A binder for the DUF995 domain-containing protein from Gammaproteobacteria faced a problem of mixed chemistry. One part of the site was a helical surface rich in leucine and phenylalanine, while the other consisted of strands and a loop bearing many polar groups. Burying nonpolar surface is generally favorable, but burying a polar group costs its hydrogen bonds to water unless a new partner replaces them. The starting design was an 80-residue minibinder with three helices.

Target sequence: MKKHTSRSMSGILLTALLSQFHALAEESVAGAERLGSDAIVRAFADVRDDAQVQDTAGTSAVNYWYADGRFTNRWTNTSGTGEVGGRWRVANDERCTTILSGLPSRQGKEICAPIYRRGETYLSLNPDGSIHGIHRLTPLTQQQ

Starting binder sequence: PSLPDLLRRAVDAHEAFMANPTPRNRRRAQRALRAALRAFRARRDSIRAAGDPGLRKMDPYLTTVISILEGQLAETKRGE

Modelled complex:
Amino acid sequence: MKKHTSRSMSGILLTALLSQFHALAEESVAGAERLGSDAIVRAFADVRDDAQVQDTAGTSAVNYWYADGRFTNRWTNTSGTGEVGGRWRVANDERCTTILSGLPSRQGKEICAPIYRRGETYLSLNPDGSIHGIHRLTPLTQQQ
Amino acid sequence: PSLPDLLRRAVDAHEAFMANPTPRNRRRAQRALRAALRAFRARRDSIRAAGDPGLRKMDPYLTTVISILEGQLAETKRGE
């Protein structure tokens, strides 16, 4: 047993589970297809995007990605709702976004990261390789 | 803070309370445990709503963490 001020069994279990977090997160994306530049353009040009943001606030969002390089975002979480707008482009097998309104702390900084696809879902990553969002894309139909 | 950060803060605060069960340490443990629970529940809800089979594999891990954190929070309420 541990020293006189021994740790509870539940604390030991949580510490062990903490060490597993990143490995399980990596395993959860294993086998998803990384999209090249052309595939990213085709997937995101003129779509509605229903996204689950992998943050600690449980943010969900509806994005509209337009072929002309604009995007809009309306997000909701436990703190409220808001709107973000900006531009996107594709370079070097990554989707790059620049926020221009709605999030002053991040505005003007271009961030690029890979996009993966698995079945009917798309996964966007943060630059550090962690998952940013889980997306379901619906084309904005123009061929009726 | 990230999910690992919140979990570590909760573990540390709960251990401090168990080692020295003052009212201050009880409040600190409860605050940290509630913050971690909110975040882990939000992540589990997000994964369930998204429906991606690969990410859904994290559900048992998240559920286990949530269950243990709930038990720790219940422990902090005894003797209030």
């Amino acid at each position: 047993m541990k020293k006189h001020t021994s740790r509870s069994m539940s604390g030991i279990l949580l510490t062990a589970l903490l060490s597993q977090f990143h490995a399980l997160a990596e395993e959860s994306v294993a086998g998803a297809e990384r999209l090249g530049s052309d595939a990213i353009v085709r997937a995101f040009a003129d779509v509605r995007d229903d996204a689950q943001v992998q943050d600690t606030a449980g943010t969900s969002a509806v994005n509209y990605w337009y072929a002309d390089g604009r995007f809009t975002n309306r997000w909701t979480n436990t703190s409220g709702t808001g709107e973000v707008g900006g531009r996107w482009r594709v370079a070097n097998d990554e989707r790059c976004t620049t926020i221009l309104s709605g999030l002053p702390s991040r505005q003007g900084k271009e961030i690029c990261a890979p996009i993966y696809r698995r079945g009917e879902t798309y996964l966007s990553l943060n630059p550090d390789g962690s998952i940013h969002g889980i997306h379901r894309l619906t084309p904005l139909t123009q061929q009726q | 803070p990230s999910l690992p950060d919140l979990l570590r803060r909760a573990v540390d605060a709960h251990e401090a309370f168990m080692a020295n069960p003052t009212p201050r340490n009880r409040r600190r443990a409860q605050r940290a445990l509630r913050a971690a629970l909110r975040a882990f529940r939000a992540r589990r809800d997000s994964i369930r709503a998204a429906g991606d089979p690969g990410l859904r594999k994290m559900d048992p891990y998240l559920t286990t963490v949530i269950s243990i954190l709930e038990g720790q929070l219940a422990e902090t309420k005894r003797g209030e």

All structures and binding effects described here were computed, and only experiments could confirm them. Each variant was built on the running best and compared with it, and every change refers to a binder position.

## Variant 1: L7I/L55W

In the binder's first helix, Leu7 rested against target Leu14 and Leu18, while Leu55, in a binder loop, touched target Ile131 and Ile134. Changing both produced a large predicted loss. The binder could no longer be placed reliably, so its new contacts were unknown. Both replacements were nonpolar, which suggested a problem of shape: isoleucine branches nearer the backbone and tryptophan is much bulkier. Either could have been responsible.

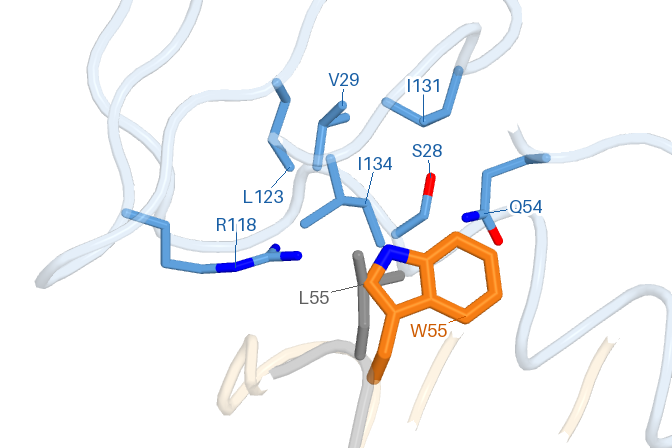
L55W near target Ile131 and Ile134, with the old side chain gray, the new one orange and target residues blue. Here and below, any dashes link polar atoms that lie close in one sampled model; a bond that most other predictions lack is treated as absent in the text.

## Variant 2: Y61R

Tyr61, in the binder's third helix, lay against target Leu17, Phe21 and Leu24 and hydrogen-bonded to the backbone of Leu17. Arginine was predicted to be strongly deleterious, and no dependable binding arrangement emerged. Tyrosine probably suited this spot because its ring covered nonpolar surface while its hydroxyl satisfied a backbone group.

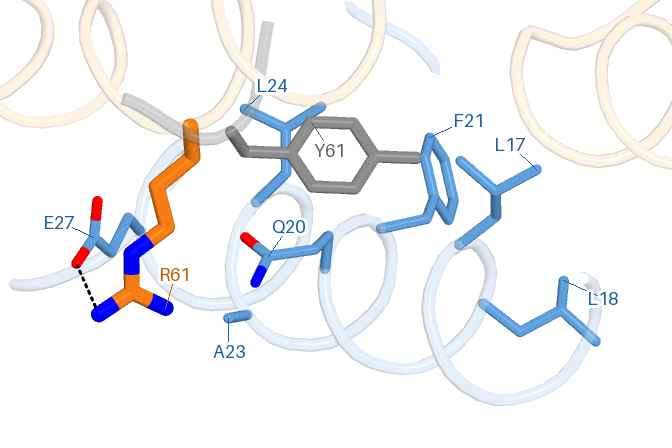
Y61R with target Leu17, Phe21 and Leu24.

## Variant 3: S46L

From the binder's second helix, Ser46 formed a hydrogen bond with target Gln54. With leucine there, the modelled interaction got much weaker. Leu46 touched target Gln52, Gln54 and Ile134, but the hydrogen bond was gone, and binder Met58 moved off target Phe21. The added packing apparently could not replace a small polar partner for the glutamine.

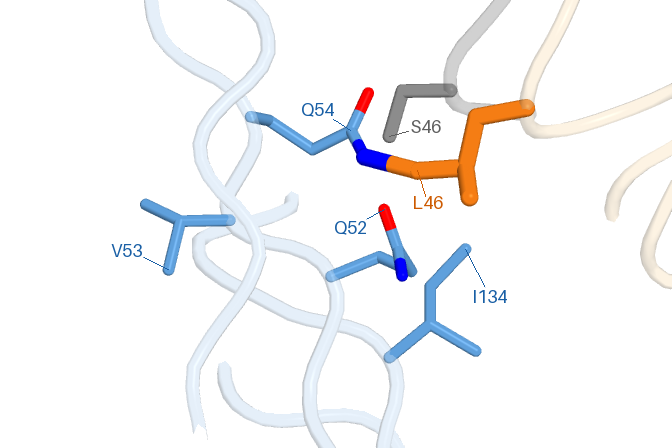
S46L among target Gln52, Gln54 and Ile134.

## Variant 4: A49R/Q72H

Binder Ala49, in the second helix, touched target Gln52, and binder Gln72, in the third, hydrogen-bonded to target Ser10. Together the changes were expected to enhance affinity, and this variant became the running best.

Arg49 kept the packing and added hydrogen bonds to target Gln52, Ser60 and the backbone of Gly58. His72 gave up the bond to Ser10 and only grazed target Leu13. Contacts along the binder's first helix also shifted, with Leu7 trading target Leu18 for Leu17. Arginine's long reach and multiple donors offered the likelier explanation, although neither change was tested alone.

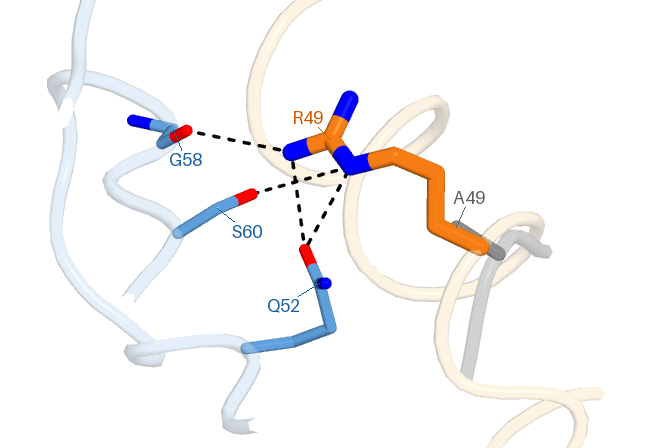
A49R with target Gln52, Gly58 and Ser60.

## Variant 5: L7K

Binder Leu7 now sat against target Leu14 and Leu17. Lysine was far inferior by the score and left the binder's placement uncertain. A charge among these leucines would probably have lost water without finding a partner. Since the earlier variant containing Ile7 had also fared badly, leucine's shape may have mattered too.

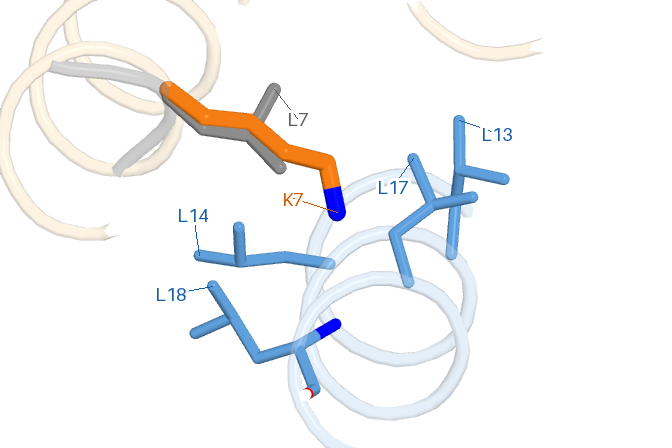
L7K overlaid on the earlier design's pose, beside target Leu14 and Leu17.

## Variant 6: E15D/A50H

Glu15, in the binder's first helix, hydrogen-bonded to target Ser8 and touched Ser10. Ala50, in its second helix, nestled against target Gln52 and Ile134, with its backbone bonded to Arg136. The pair brought a large predicted loss.

The binder shifted on the target. Asp15 bonded to target Ser10, His50 retained only Gln52, and binder Ala39 and Arg43 lost contacts with the target loop. The histidine ring may have been too large for the alanine's space, though the shorter acid could also have contributed.

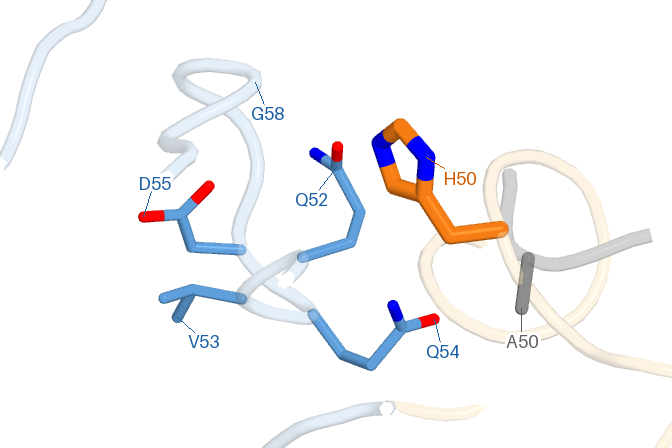
A50H with the old binder overlaid on the new pose, near target Gln52 and Gln54.

## Variant 7: A42V

Ala42, in the binder's second helix, only brushed the target loop at Thr56, Ala57 and Gly58. Valine was expected to reduce affinity. It remained in marginal contact, now also with target Asp55, while binder Arg49 lost its bond to the Gly58 backbone. The extra bulk may have disturbed the loop without burying useful surface.

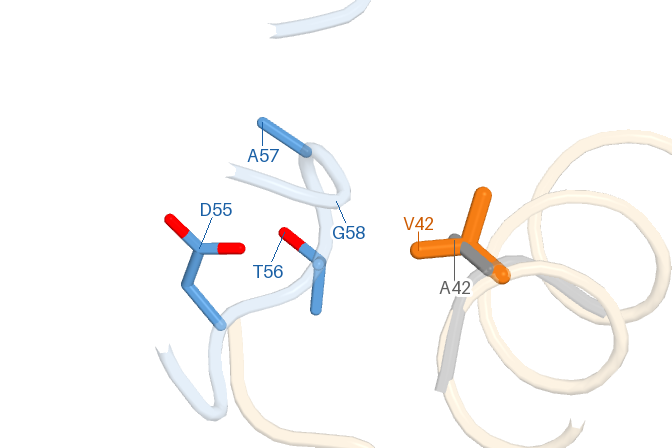
A42V beside target Asp55, Thr56, Ala57 and Gly58.

## Variant 8: P4Q/L7E

Near the start of the binder's first helix, Pro4 touched target Phe21, and Leu7 met target Leu14 and Leu17. This combination was predicted to be highly deleterious, with no trustworthy model of the complex. As with lysine, a charge at position 7 was the likely difficulty, and the effect of Gln4 could not be separated from it.

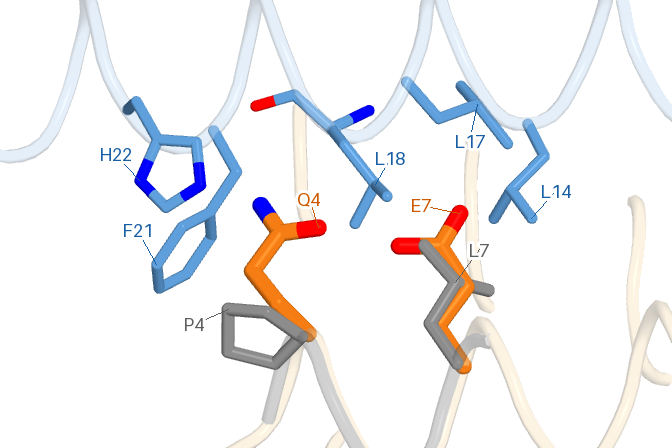
P4Q/L7E overlaid on the earlier design's pose, with target Leu14, Leu17 and Phe21.

## Variant 9: A39D

Ala39, in the binder's second helix, rested on target Thr56. Aspartate made the modelled interaction much weaker. It still touched Thr56, but binder Arg49 lost its bond to the target Gly58 backbone, and binder Ile68 left target Leu17. A carboxylate is costly to dehydrate, and this close contact probably suited a nonpolar methyl group better.

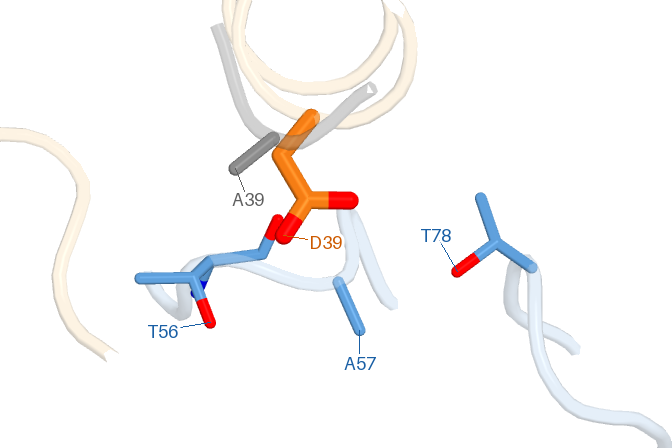
A39D near target Thr56 and Ala57.

## Variant 10: V11F

Val11, in the binder's first helix, contacted target Ser10 and Leu14. Phenylalanine gave a predicted gain and was carried into the running best. Its ring spread across target Leu13, Leu14 and Leu17, although binder Glu15 lost its contacts with target Ser8 and Ser10. Covering more of the leucine surface evidently outweighed those polar contacts, for which water could readily compete.

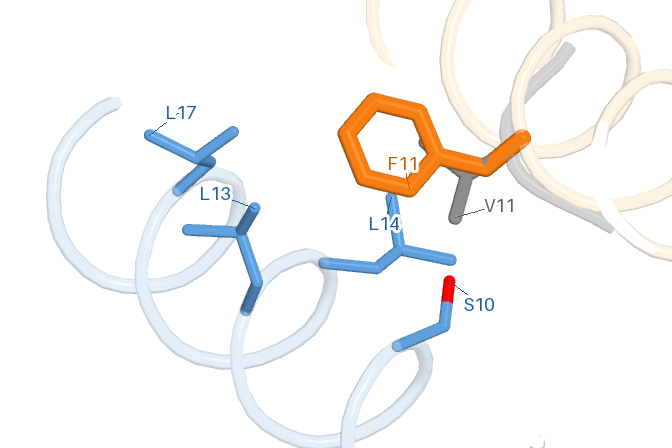
V11F with target Ser10, Leu13, Leu14 and Leu17.

## Variant 11: R43K

Arg43, in the binder's second helix, lay against target Gln54 and hydrogen-bonded to the backbone of Gln54 and Asp55. Although lysine preserved the charge, it was expected to reduce affinity sharply. Lys43 bonded to Gln54 but lost the backbone interactions. Arginine's broad, flat guanidinium group could probably bridge neighboring carbonyls in a way that lysine's amino group could not.

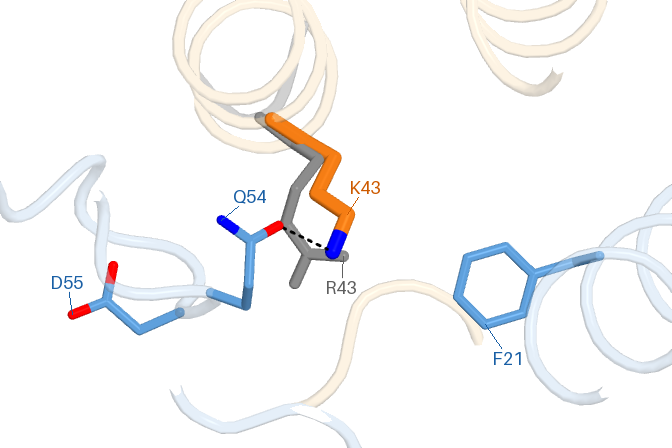
R43K with target Phe21, Gln54 and Asp55.

## Variant 12: P4Y/M58L

Binder Pro4 now touched target Phe21 and His22, and Met58, in the binder's third helix, touched target Phe21 and Leu24. The variant was inferior by the score. Tyr4 exchanged His22 for target Leu18, while Leu58 kept only Leu24. Methionine's longer, flexible chain may have been needed to reach Phe21, but the tyrosine could have shared the blame.

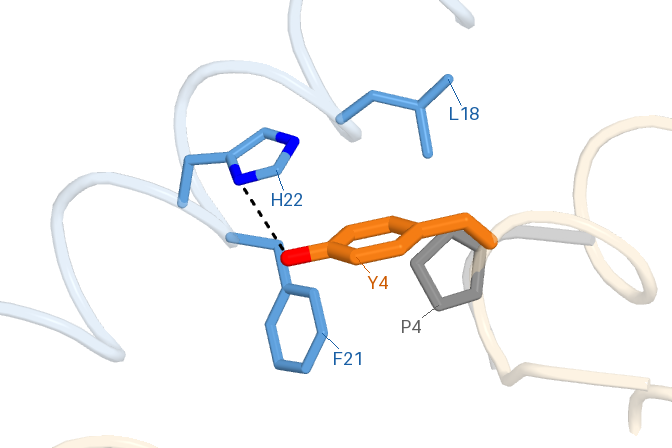
P4Y with target Leu18, Phe21 and His22.

## Variant 13: R38N

Arg38, in the binder's second helix, made only glancing contact with target Thr56. Asparagine was predicted to be neutral, and the running best was kept. Asn38 had no persistent contact with the target, suggesting that this peripheral position contributed little.

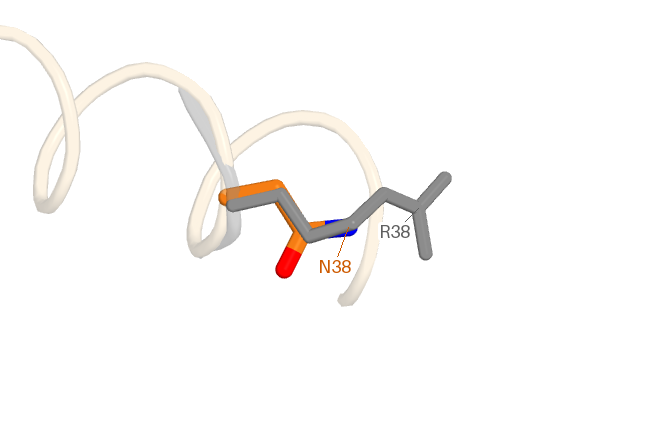
R38N, with no target residue near enough to be drawn.

## Variant 14: A39S/S46I

Binder Ala39 sat against target Thr56, and binder Ser46 bonded to target Gln54. Replacing both caused a large predicted loss. Ser39 hardly reached Thr56, and Ile46 touched Gln54 without a hydrogen bond. Binder Arg43 also lost its bonds to the target backbone, and binder Leu3 left Thr56. Each change echoed an earlier pattern, polarity at position 39 or nonpolar bulk at 46, so both may have contributed.

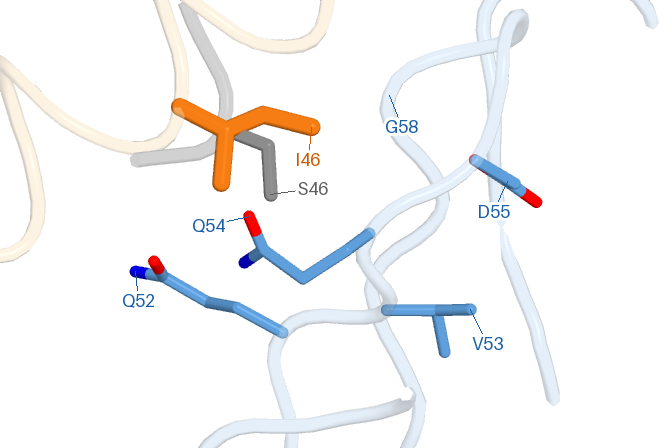
S46I near target Gln52, Val53 and Gln54.

## Variant 15: P4E/P60A

Binder Pro4 contacted target Phe21 and His22, whereas Pro60, in the binder's third helix, had no lasting target contact. The two changes were predicted to be beneficial, and both entered the running best.

Glu4 kept the proline's contacts and added target Leu18. Ala60 stayed out of the interface, but nearby binder Lys57 and Met58 gained contacts with target Leu24 and Ala25, respectively, while binder Leu55 left target Ile131. Proline lacks the backbone NH used in helical hydrogen bonds, so removing it may have helped the helices settle against the target. The contribution of each change remained unresolved.

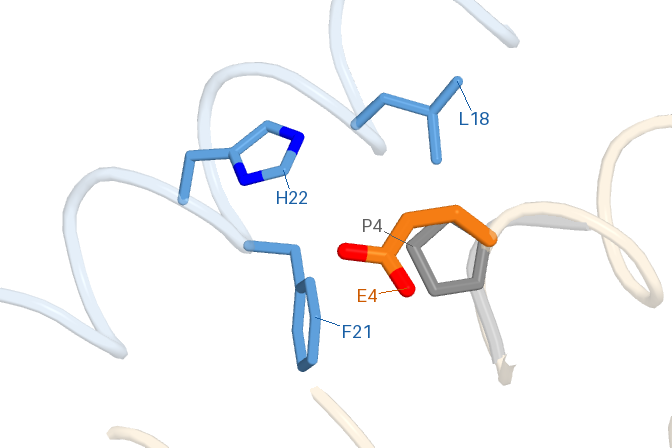
P4E with target Leu18, Phe21 and His22.

## Variant 16: A50V

Binder Ala50 still touched target Gln52 and Ile134 and made a backbone hydrogen bond to Arg136. With valine, the modelled interaction got weaker. Val50 preserved all these contacts, but binder Leu55 lost target Ser28 and Ile134. As the histidine variant had suggested, space here seemed limited, and extra bulk may have displaced a neighbor.

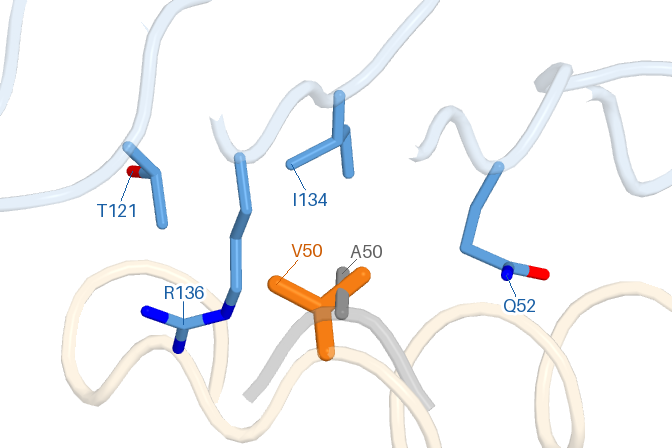
A50V among target Gln52, Ile134 and Arg136.

## Variant 17: S46Q/R49L

Binder Ser46 bonded to target Gln54, and binder Arg49 to target Gln52, Ser60 and the Gly58 backbone. The double change was far inferior by the score. Gln46 found new hydrogen bonds to the backbone of target Val53, Gly58 and Thr59 but abandoned Gln54, while Leu49 merely touched Gln52. The new bonds apparently did not make up for those lost, though neither change could be blamed alone.

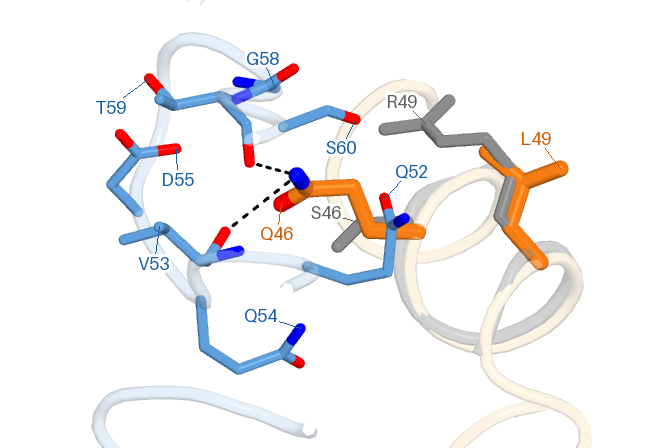
S46Q/R49L with target Gln52, Gln54, Gly58 and Ser60.

## Variant 18: A16R/R43K

Ala16, in the binder's first helix, had no regular contact with the target, while binder Arg43 held the backbone of target Gln54 and Asp55. The outcome was a predicted loss. Arg16 found no steady partner, and Lys43 again bonded only to Gln54, making the missing backbone bonds the likely cause. The contacts did not explain why the loss was milder than for R43K alone, which had been tested on an earlier running best.

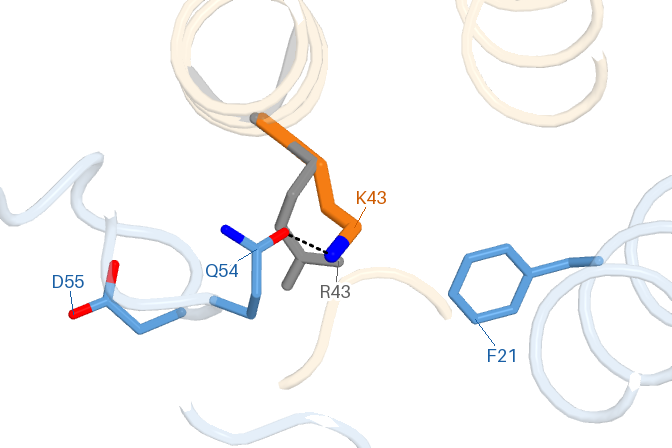
R43K beside target Gln54 and Asp55.

## The resulting design

The best design overall came from variant 15 and carried P4E/V11F/A49R/P60A/Q72H. Its interface was modelled with confidence, and it was predicted to bind far more strongly than the starting design.

Final binder sequence: PSLEDLLRRAFDAHEAFMANPTPRNRRRAQRALRAALRAFRARRDSIRRAGDPGLRKMDAYLTTVISILEGHLAETKRGE

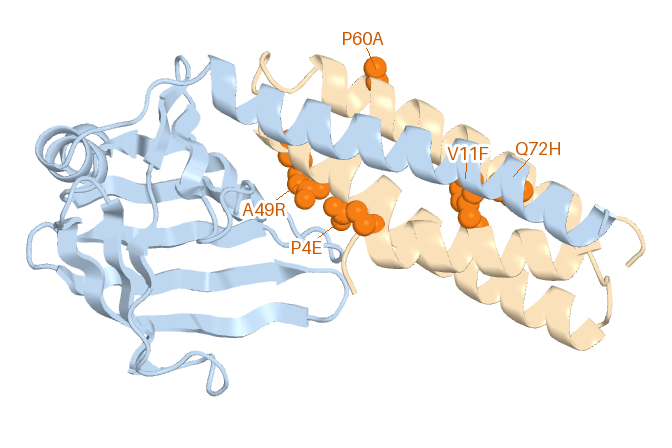
The final complex, with the target pale blue, the binder pale orange and side chains that differ from the start as orange spheres.

Against the target's helical surface, from Leu13 to Leu24, the predictions favored well-fitted nonpolar and aromatic binder side chains: leucine at 7, phenylalanine at 11, tyrosine at 61 and, less certainly, methionine at 58. They disfavored charge at 7 or 61. Glutamate at 4 and alanine at 60 were favored as a pair.

Against the target's loop and strands, the predictions favored precise hydrogen bonding: binder Arg43 to the backbone of Gln54 and Asp55, binder Ser46 to Gln54 and, on evidence from paired changes, binder Arg49 to Gln52, Gly58 and Ser60. Small alanines were preferred at binder positions 39, 42 and 50, where the surfaces appeared to leave little room. The changes to avoid in this region, by these predictions, were lysine at 43, polarity at 39 and added bulk at 42, 46 or 50.